# Reworking a minibinder against RegX3

The target was the sensory transduction protein RegX3, whose sequence here may cover just one domain: MRIALIEPDLRHAELVSRLLFAAGHACQHFSASEPFLNSAKQLFFDLLLTEAWAGDRCAEDVIALAREVLPGLPVIVTMKAPRESELVAALHAGADDCLAKPVRGPEMLARVDALIRRAGFRRPRSRSREIFGDYAFDGGRSIVMFRGVAVPLTPKELRFALLLFSNMSRPVSRAQILETVWGRRDIRSRTLDTHASRIRAKLELRPEHGYALTPLYGYGYRLDPVSGTSGNDGNDEPPRTETIVETL

The starting minibinder had 71 residues: GYQDVIDLLREKAPGEEWADELIDVLERARAGEITIDEAIDEADDIYPQVGNEDMEYYNTALLHLLEVKNQ

Predicted complex (target, then binder):
Amino acid sequence: MRIALIEPDLRHAELVSRLLFAAGHACQHFSASEPFLNSAKQLFFDLLLTEAWAGDRCAEDVIALAREVLPGLPVIVTMKAPRESELVAALHAGADDCLAKPVRGPEMLARVDALIRRAGFRRPRSRSREIFGDYAFDGGRSIVMFRGVAVPLTPKELRFALLLFSNMSRPVSRAQILETVWGRRDIRSRTLDTHASRIRAKLELRPEHGYALTPLYGYGYRLDPVSGTSGNDGNDEPPRTETIVETL
Amino acid sequence: GYQDVIDLLREKAPGEEWADELIDVLERARAGEITIDEAIDEADDIYPQVGNEDMEYYNTALLHLLEVKNQ
């Protein structure tokens, strides 16, 4: 299951992500609600775990906005040292459950699983969300349909590609890639780069095919659309700006 | 590894009965005296004793057991 985590505290986010991955979920971490809301327009999430202060707005507002984008999204609010009145207010605002921080690992995992299971009967997966140009992602079969051909990906390759496509034209840091793909940050850099090379080859992410997957030295990766894919090489400038390379 | 978690519990929760019980679980799991599933079950029985101020150390031990199970 894909779980969105809004958590400004990076140490707590890493622990939660690792617990969720170890329990067989995928977790995508956001430090604020706006990046999550933008991703939710293109990706399907089975559950939202959000801190009461979601970095840029309160959880009550996040719940309302998230459900406009993902109808029926199960939401758990995490709170540091909550008063009973804060717990009640979150539930009245539409949270399905609340957890006090530091989260109790067994309780968090049990409540996540229960909410996903209950909601699964009522939330059909939207097929239109995980389609990017000629690429249609099917997480259930671990494939990408590309130009009428089913391209098999490993679960890690699928998560990595989805992260890149959902962040088209924006840099994605190594830390975010490692956390989203492996659920932990203590993975060797060479392993990340090997996976990037595999998805570039498997999905034909090359300028002559309309895309450039660019390593941003010391930072991460960026996937860009490239103008001129209809065969006119002499009159376009790739929308990938030189300024992103220079800032690394 | 197992020893890093055991050392953390000894350093951060000295004298706590729940921590001594969890260290024993970790040691028996490392020695192969119980299965990883049995160790997780025993850790689950311990968790109600753990106060919120120490929960981060319990979670570190639980995470280790879960990661071992998934290897």

All structures and effects on binding described here were computed, and nothing was measured in the laboratory.

The site combined a target helix carrying R11, L15, R18, L19 and A22 with a loop, P102 to R104, that led into another helix at G105 and P106. Binder helix 4 lay across both parts. Toward one end, its N52 and M55 met target R104, while its Y58 and L62 rested against target P106. In the middle, binder N59 hydrogen-bonded to the target backbone, and farther along, binder L63, L66, E67 and N70 faced target R18, L19 and A22. Binder Y47 in helix 3 and V50 in the following loop also reached target R104.

Each design was made from the best sequence up to that point, called the parent sequence. All edits were in the binder.

## 1. E67N

E67N ranked worse than the starting sequence and was dropped. The glutamate, late in helix 4, had formed a salt bridge with target R18. Asparagine is shorter and neutral, so losing that charge pair was a likely cause, although the variant could not be placed reliably on the target.

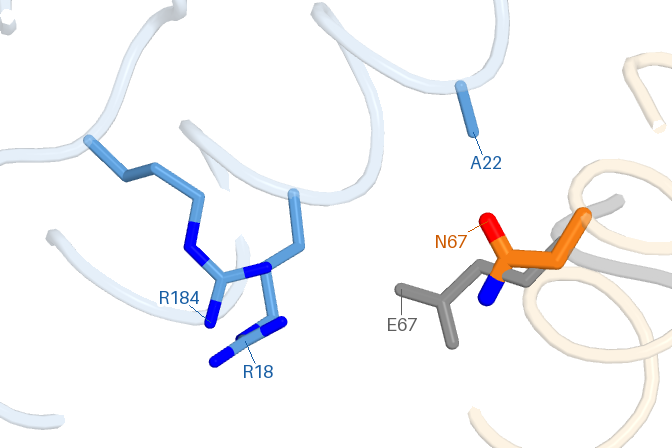
E67N, with the old side chain in gray, the new one in orange and target R18, A22 and R184 in blue. In every panel, a dashed line is a polar contact in that particular model; only those that persist from model to model count as bonds in the text.

## 2. L66F

L66F was predicted to impair binding, and the parent sequence stayed unchanged. The leucine in helix 4 had rested against target A22. Phenylalanine is also hydrophobic, but its larger, rigid ring may have fitted poorly so close to the target helix. The modelled complex was too uncertain to confirm this.

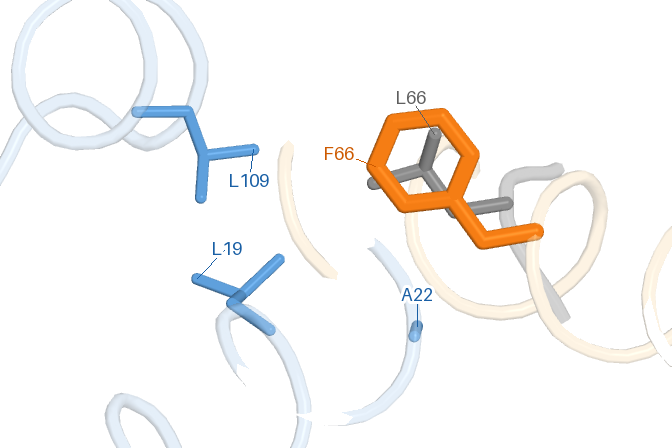
L66F beside target L19, A22 and L109.

## 3. L66V

L66V also scored below the parent sequence and was set aside. No dependable binding geometry emerged. Valine might not reach target A22 as leucine had, and its branching next to the backbone suits a helix less well. With both a larger and a smaller side chain faring worse, hydrophobicity alone seemed insufficient here.

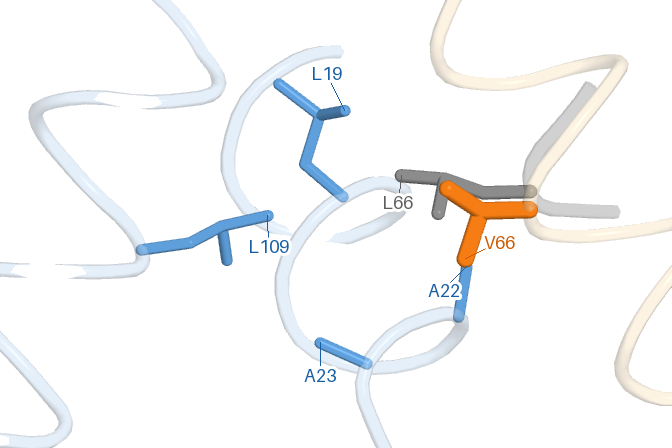
L66V with target L19, A22, A23 and L109.

## 4. D44E

With D44E, predicted affinity rose, and the edit entered the parent sequence. This helix 3 residue only grazed target P106, both before and after the change. Glutamate keeps the charge while offering more reach and a greater preference for helices, which may have helped, but the contacts did not explain the gain.

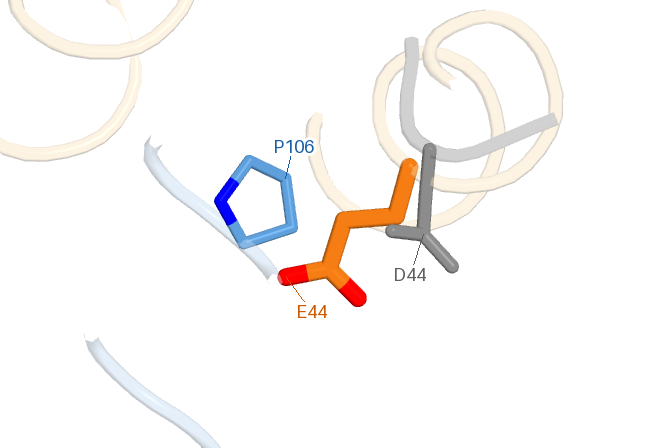
D44E next to target P106.

## 5. N59Q

N59Q ranked far worse than the new parent sequence and was discarded. The asparagine had lain against target L15 and hydrogen-bonded to the backbone of target V103 and G105. Backbone partners have little freedom to adjust, so carrying the same amide on a longer side chain probably spoiled the geometry. Where the glutamine would sit remained uncertain.

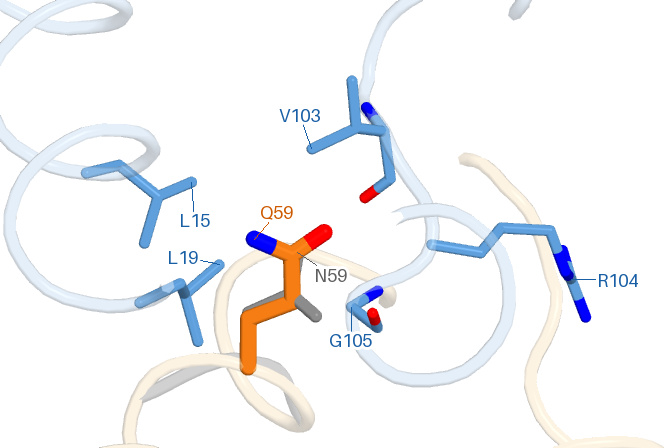
N59Q laid onto the earlier design's pose, among target L15, L19, V103, R104 and G105.

## 6. L66F

L66F, now made in the presence of E44, again scored below the parent sequence and was not kept. As before, a defined contact between leucine and target A22 gave way to an unreliable model. The change in helix 3 had evidently not made the ring acceptable.

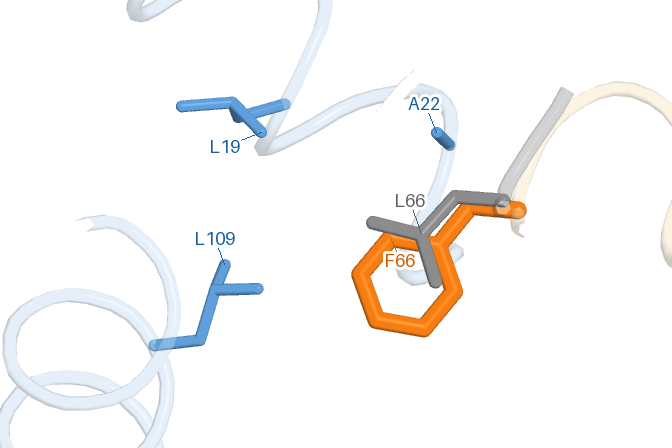
L66F near target L19, A22 and L109.

## 7. Y47F

Y47F was predicted to impair binding severely, so tyrosine stayed. In the parent sequence, this helix 3 residue lay against target R104 and P106, and its backbone hydrogen-bonded to R104. The edit removed only the hydroxyl, yet the binder no longer had a well-defined position. That suggested a role for the hydroxyl which the contacts did not reveal, since phenylalanine could make the same backbone bond.

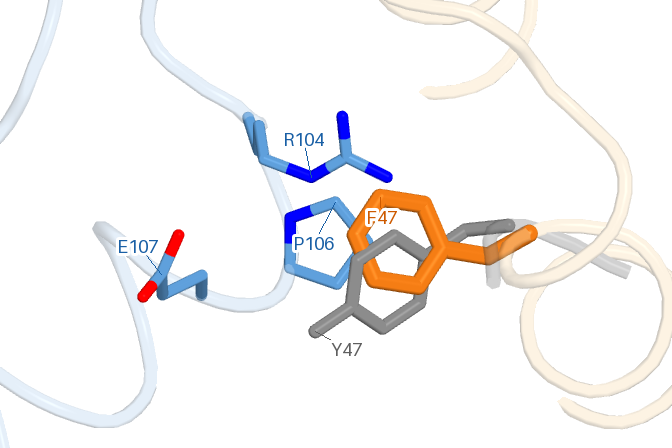
Y47F with target R104, P106 and E107.

## 8. E56R

Predicted affinity fell sharply with E56R, and the edit was rejected. In the parent sequence, E56 in helix 4 formed a salt bridge with target R11. Reversing the charge would put two arginines near each other, making repulsion a plausible explanation, though the variant gave no trustworthy structure in which to check it.

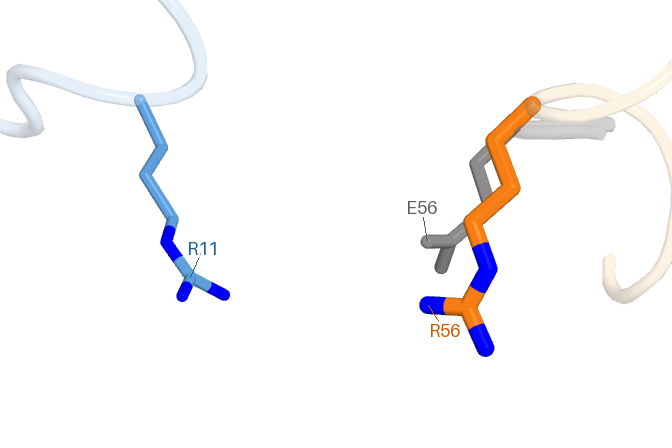
E56R and target R11.

## 9. L62Y

L62Y ranked far better and joined D44E in the parent sequence. The leucine in helix 4 had contacted target G105 and P106. Tyrosine kept those contacts and extended to target L19, while binder Y47 gained a contact with target E107. Glycine leaves the backbone exposed, and a broad aromatic ring probably covered this glycine and proline surface better than leucine could.

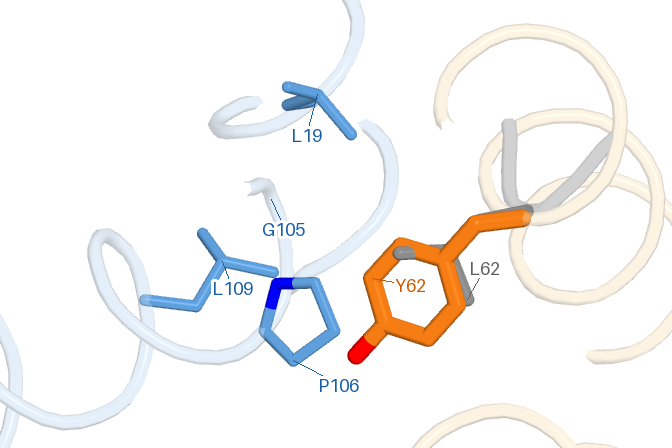
L62Y among target L19, G105, P106 and L109.

## 10. Y47F, V50D, G51W and L66I

The design combining Y47F, V50D, G51W and L66I scored far below the parent sequence, and none of its edits was kept. F47 still met target R104 but lost its backbone bond there, along with target P106 and E107. In the binder loop, D50 lost the backbone bond that valine had made to target R104. W51 lay against target P102 and R104 and hydrogen-bonded to the P102 backbone, where glycine had only brushed R104. I66 retained the contact with target A22.

The neighbors rearranged too. The backbones of binder E44 and I46 now bonded to target R104, and binder M55 reached target V103, but binder N52 let go of target P102 and R104. Y47F was a reasonable suspect given its effect alone, though the loss could not be divided among the edits.

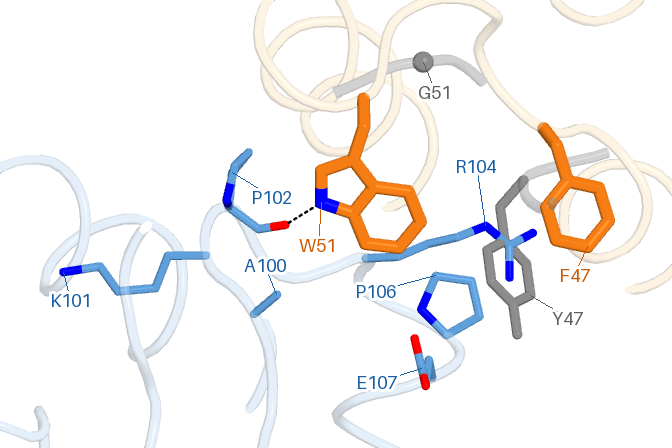
Y47F and G51W with target A100, K101, P102, R104, P106 and E107.

## 11. G51S, T60I, L63A and K69R

Together, G51S, T60I, L63A and K69R were predicted to improve binding, and all four were carried forward. S51 in the loop skimmed target R104, as glycine had. In helix 4, I60 made light contact with target L15 and R18, where threonine had no consistent partner. A63 still met target R18 and L19 despite its smaller size, and neither lysine nor arginine at 69 engaged the target steadily.

Elsewhere, target L19 gained a contact with binder N59 and lost its contact with binder Y62, while binder E67 settled against target R18. A smaller residue at 63 may have let the helices fit more snugly, but no edit was tested separately.

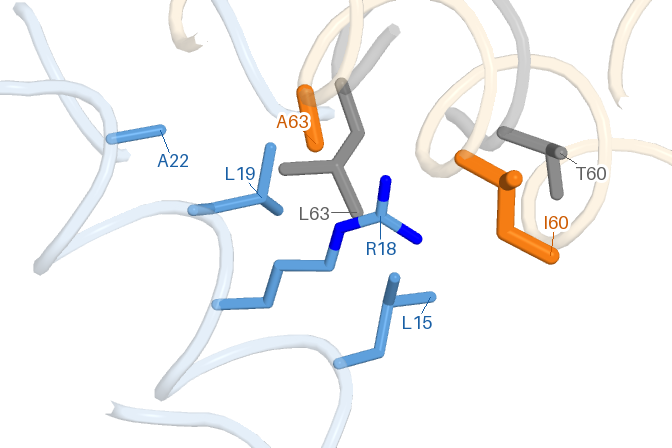
L63A and T60I beside target L15, R18, L19 and A22.

## 12. Y47F, N52Q, E56A and N70S

With Y47F, N52Q, E56A and N70S, predicted affinity fell steeply, and the parent sequence was retained. F47 stayed against target R104 and P106 but lost target E107 and its backbone bond to R104. Q52 preserved the asparagine's contacts with target P102 and R104 and added hydrogen bonds to the backbone of target K101 and P102. A56 gave up the salt bridge to target R11 and only brushed target L15, while S70 lost the hydrogen bond to the target A22 backbone.

Binder V50 also lost its bond to target R104, and binder M55 its contact with target P102. The added hydrogen bonds did not rescue the design, and although Y47F was again present, it could not be given sole blame.

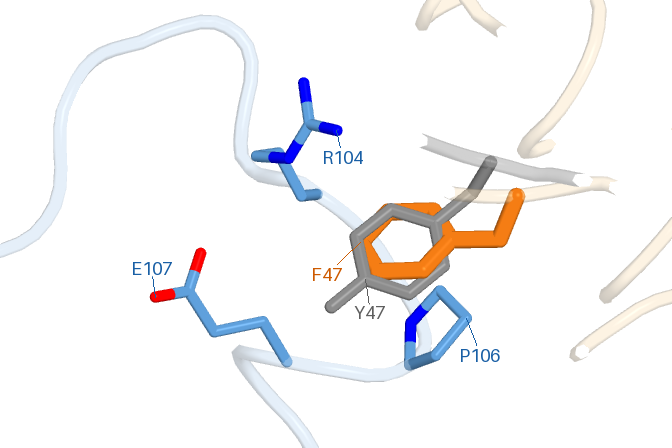
Y47F alongside target R104, P106 and E107.

## 13. Y58N, N59H, Y62L and L66V

The set of Y58N, N59H, Y62L and L66V ranked far worse and was discarded. These helix 4 edits removed the rings of Y58 and Y62 from target P106, replaced the amide bonded to target V103 and G105, and shortened the side chain facing target A22. The resulting complex was too uncertain to interpret. Earlier designs had favored tyrosine at 62 and leucine at 66, but the separate effects of Y58N and N59H remained unknown.

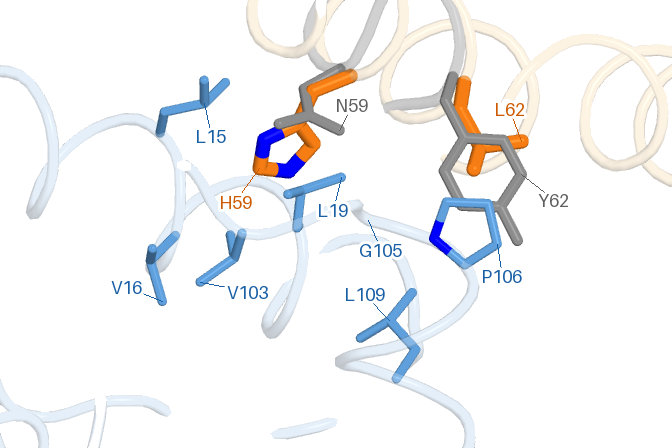
N59H and Y62L laid onto the earlier design's pose, with target L15, L19, V103, G105 and P106.

## 14. Y62F

Y62F scored about level with the parent sequence, which kept its tyrosine. Phenylalanine covered target G105 and P106 just as tyrosine did. The earlier gain over leucine therefore probably came from the aromatic ring, with little owed to the hydroxyl. The same substitution at binder position 47 had been very costly, so two tyrosines touching the same target proline had quite different requirements.

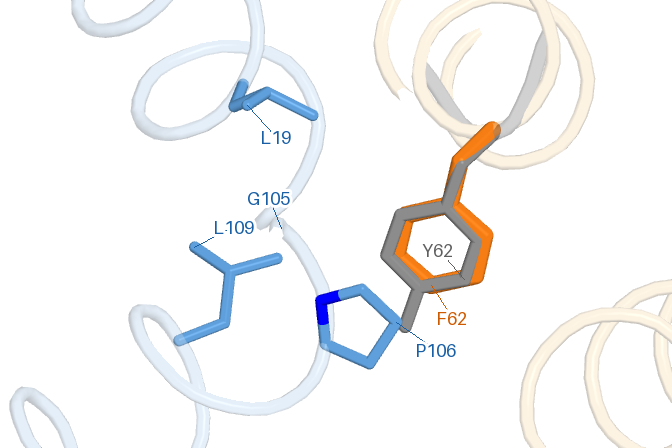
Y62F with target L19, G105, P106 and L109.

## 15. L66K

L66K was predicted to impair binding greatly and was dropped. Lysine brought a charge to the spot where leucine had made a nonpolar contact with target A22. The cost of partly shielding that charge from water could account for the result, although the binder's placement was unresolved.

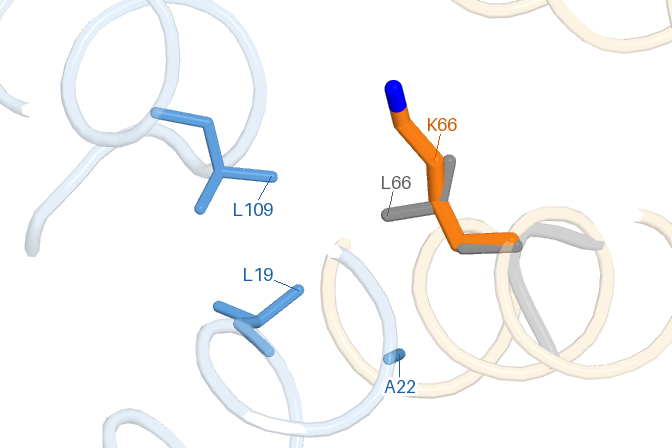
L66K laid onto the earlier design's pose, near target L19, A22 and L109.

## 16. E56T

E56T left predicted affinity essentially unchanged, and glutamate remained in the parent sequence. Threonine lost the salt bridge with target R11 and made only a glancing contact with target L15. The bridge thus appeared dispensable, which suggested that E56R had suffered from the arginine it introduced more than from the glutamate it removed.

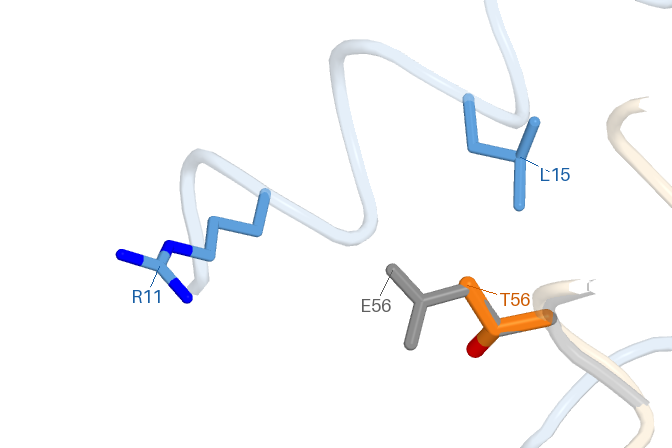
E56T beside target R11 and L15.

## 17. E56F

E56F ranked about the same as the parent sequence and was not adopted. In place of the salt bridge, the ring lay against target R11 and L15, with no net benefit in the prediction. Position 56 had now accepted acidic, small polar and aromatic side chains, consistent with positive charge being the particular trouble with arginine.

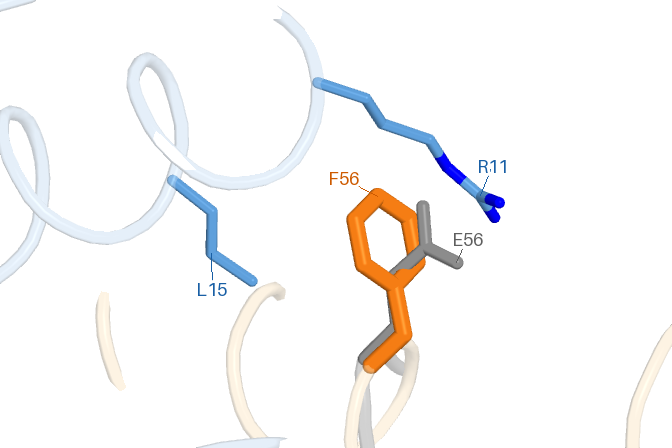
E56F with target R11 and L15.

## 18. L66D

L66D scored far below the parent sequence and was rejected. The leucine had contacted target A22, whereas the aspartate variant yielded no credible arrangement. Aspartate is short, charged and poorly suited to helices. Since lysine had also fared very badly, this patch probably disfavored charge of either sign.

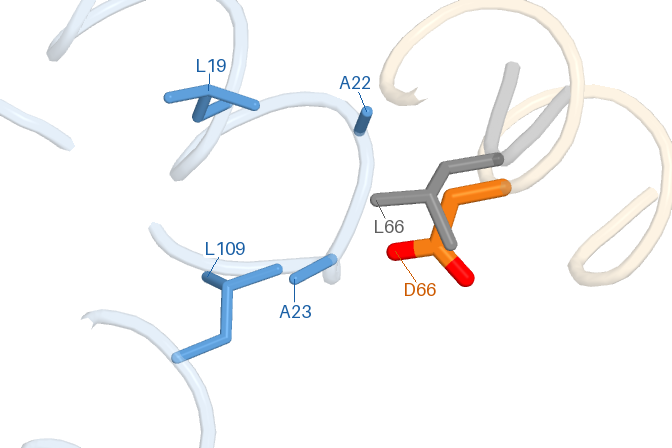
L66D near target L19, A22, A23 and L109.

## The final design

The best sequence overall came from design 11: GYQDVIDLLREKAPGEEWADELIDVLERARAGEITIDEAIDEAEDIYPQVSNEDMEYYNIAYAHLLEVRNQ

It carried D44E, G51S, T60I, L62Y, L63A and K69R. It ranked far better than the starting minibinder, and its interface was predicted with confidence.

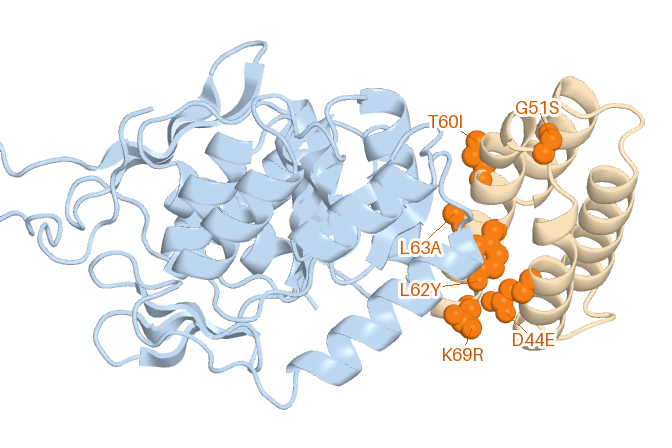
The whole final complex, with the target in pale blue, the binder in pale orange and side chains that differ from the start as orange spheres.

## What the predictions favor against RegX3

Around target R104, G105 and P106, the predictions favored aromatic side chains together with precisely placed hydrogen bonds. Binder position 62 did best with a ring, either tyrosine or phenylalanine, whereas position 47 strongly preferred tyrosine. At 59, asparagine bonded to the target backbone, and even glutamine was a poor substitute. Binder V50, N52, M55 and Y58 completed this region, though none was tested alone. At its edge, glutamate was preferred to aspartate at 44.

Along the target helix, the predictions favored leucine at binder position 66 against target A22, and glutamate at 67 paired with target R18. Alanine at 63 and isoleucine at 60 were supported only as part of a group, while position 56 allowed considerable freedom despite its salt bridge.

The binder changes to avoid were removing the hydroxyl at 47, lengthening the amide at 59, exchanging the glutamate at 67 for asparagine, placing arginine at 56 opposite target R11, and giving position 66 a bulkier, smaller or, above all, charged side chain.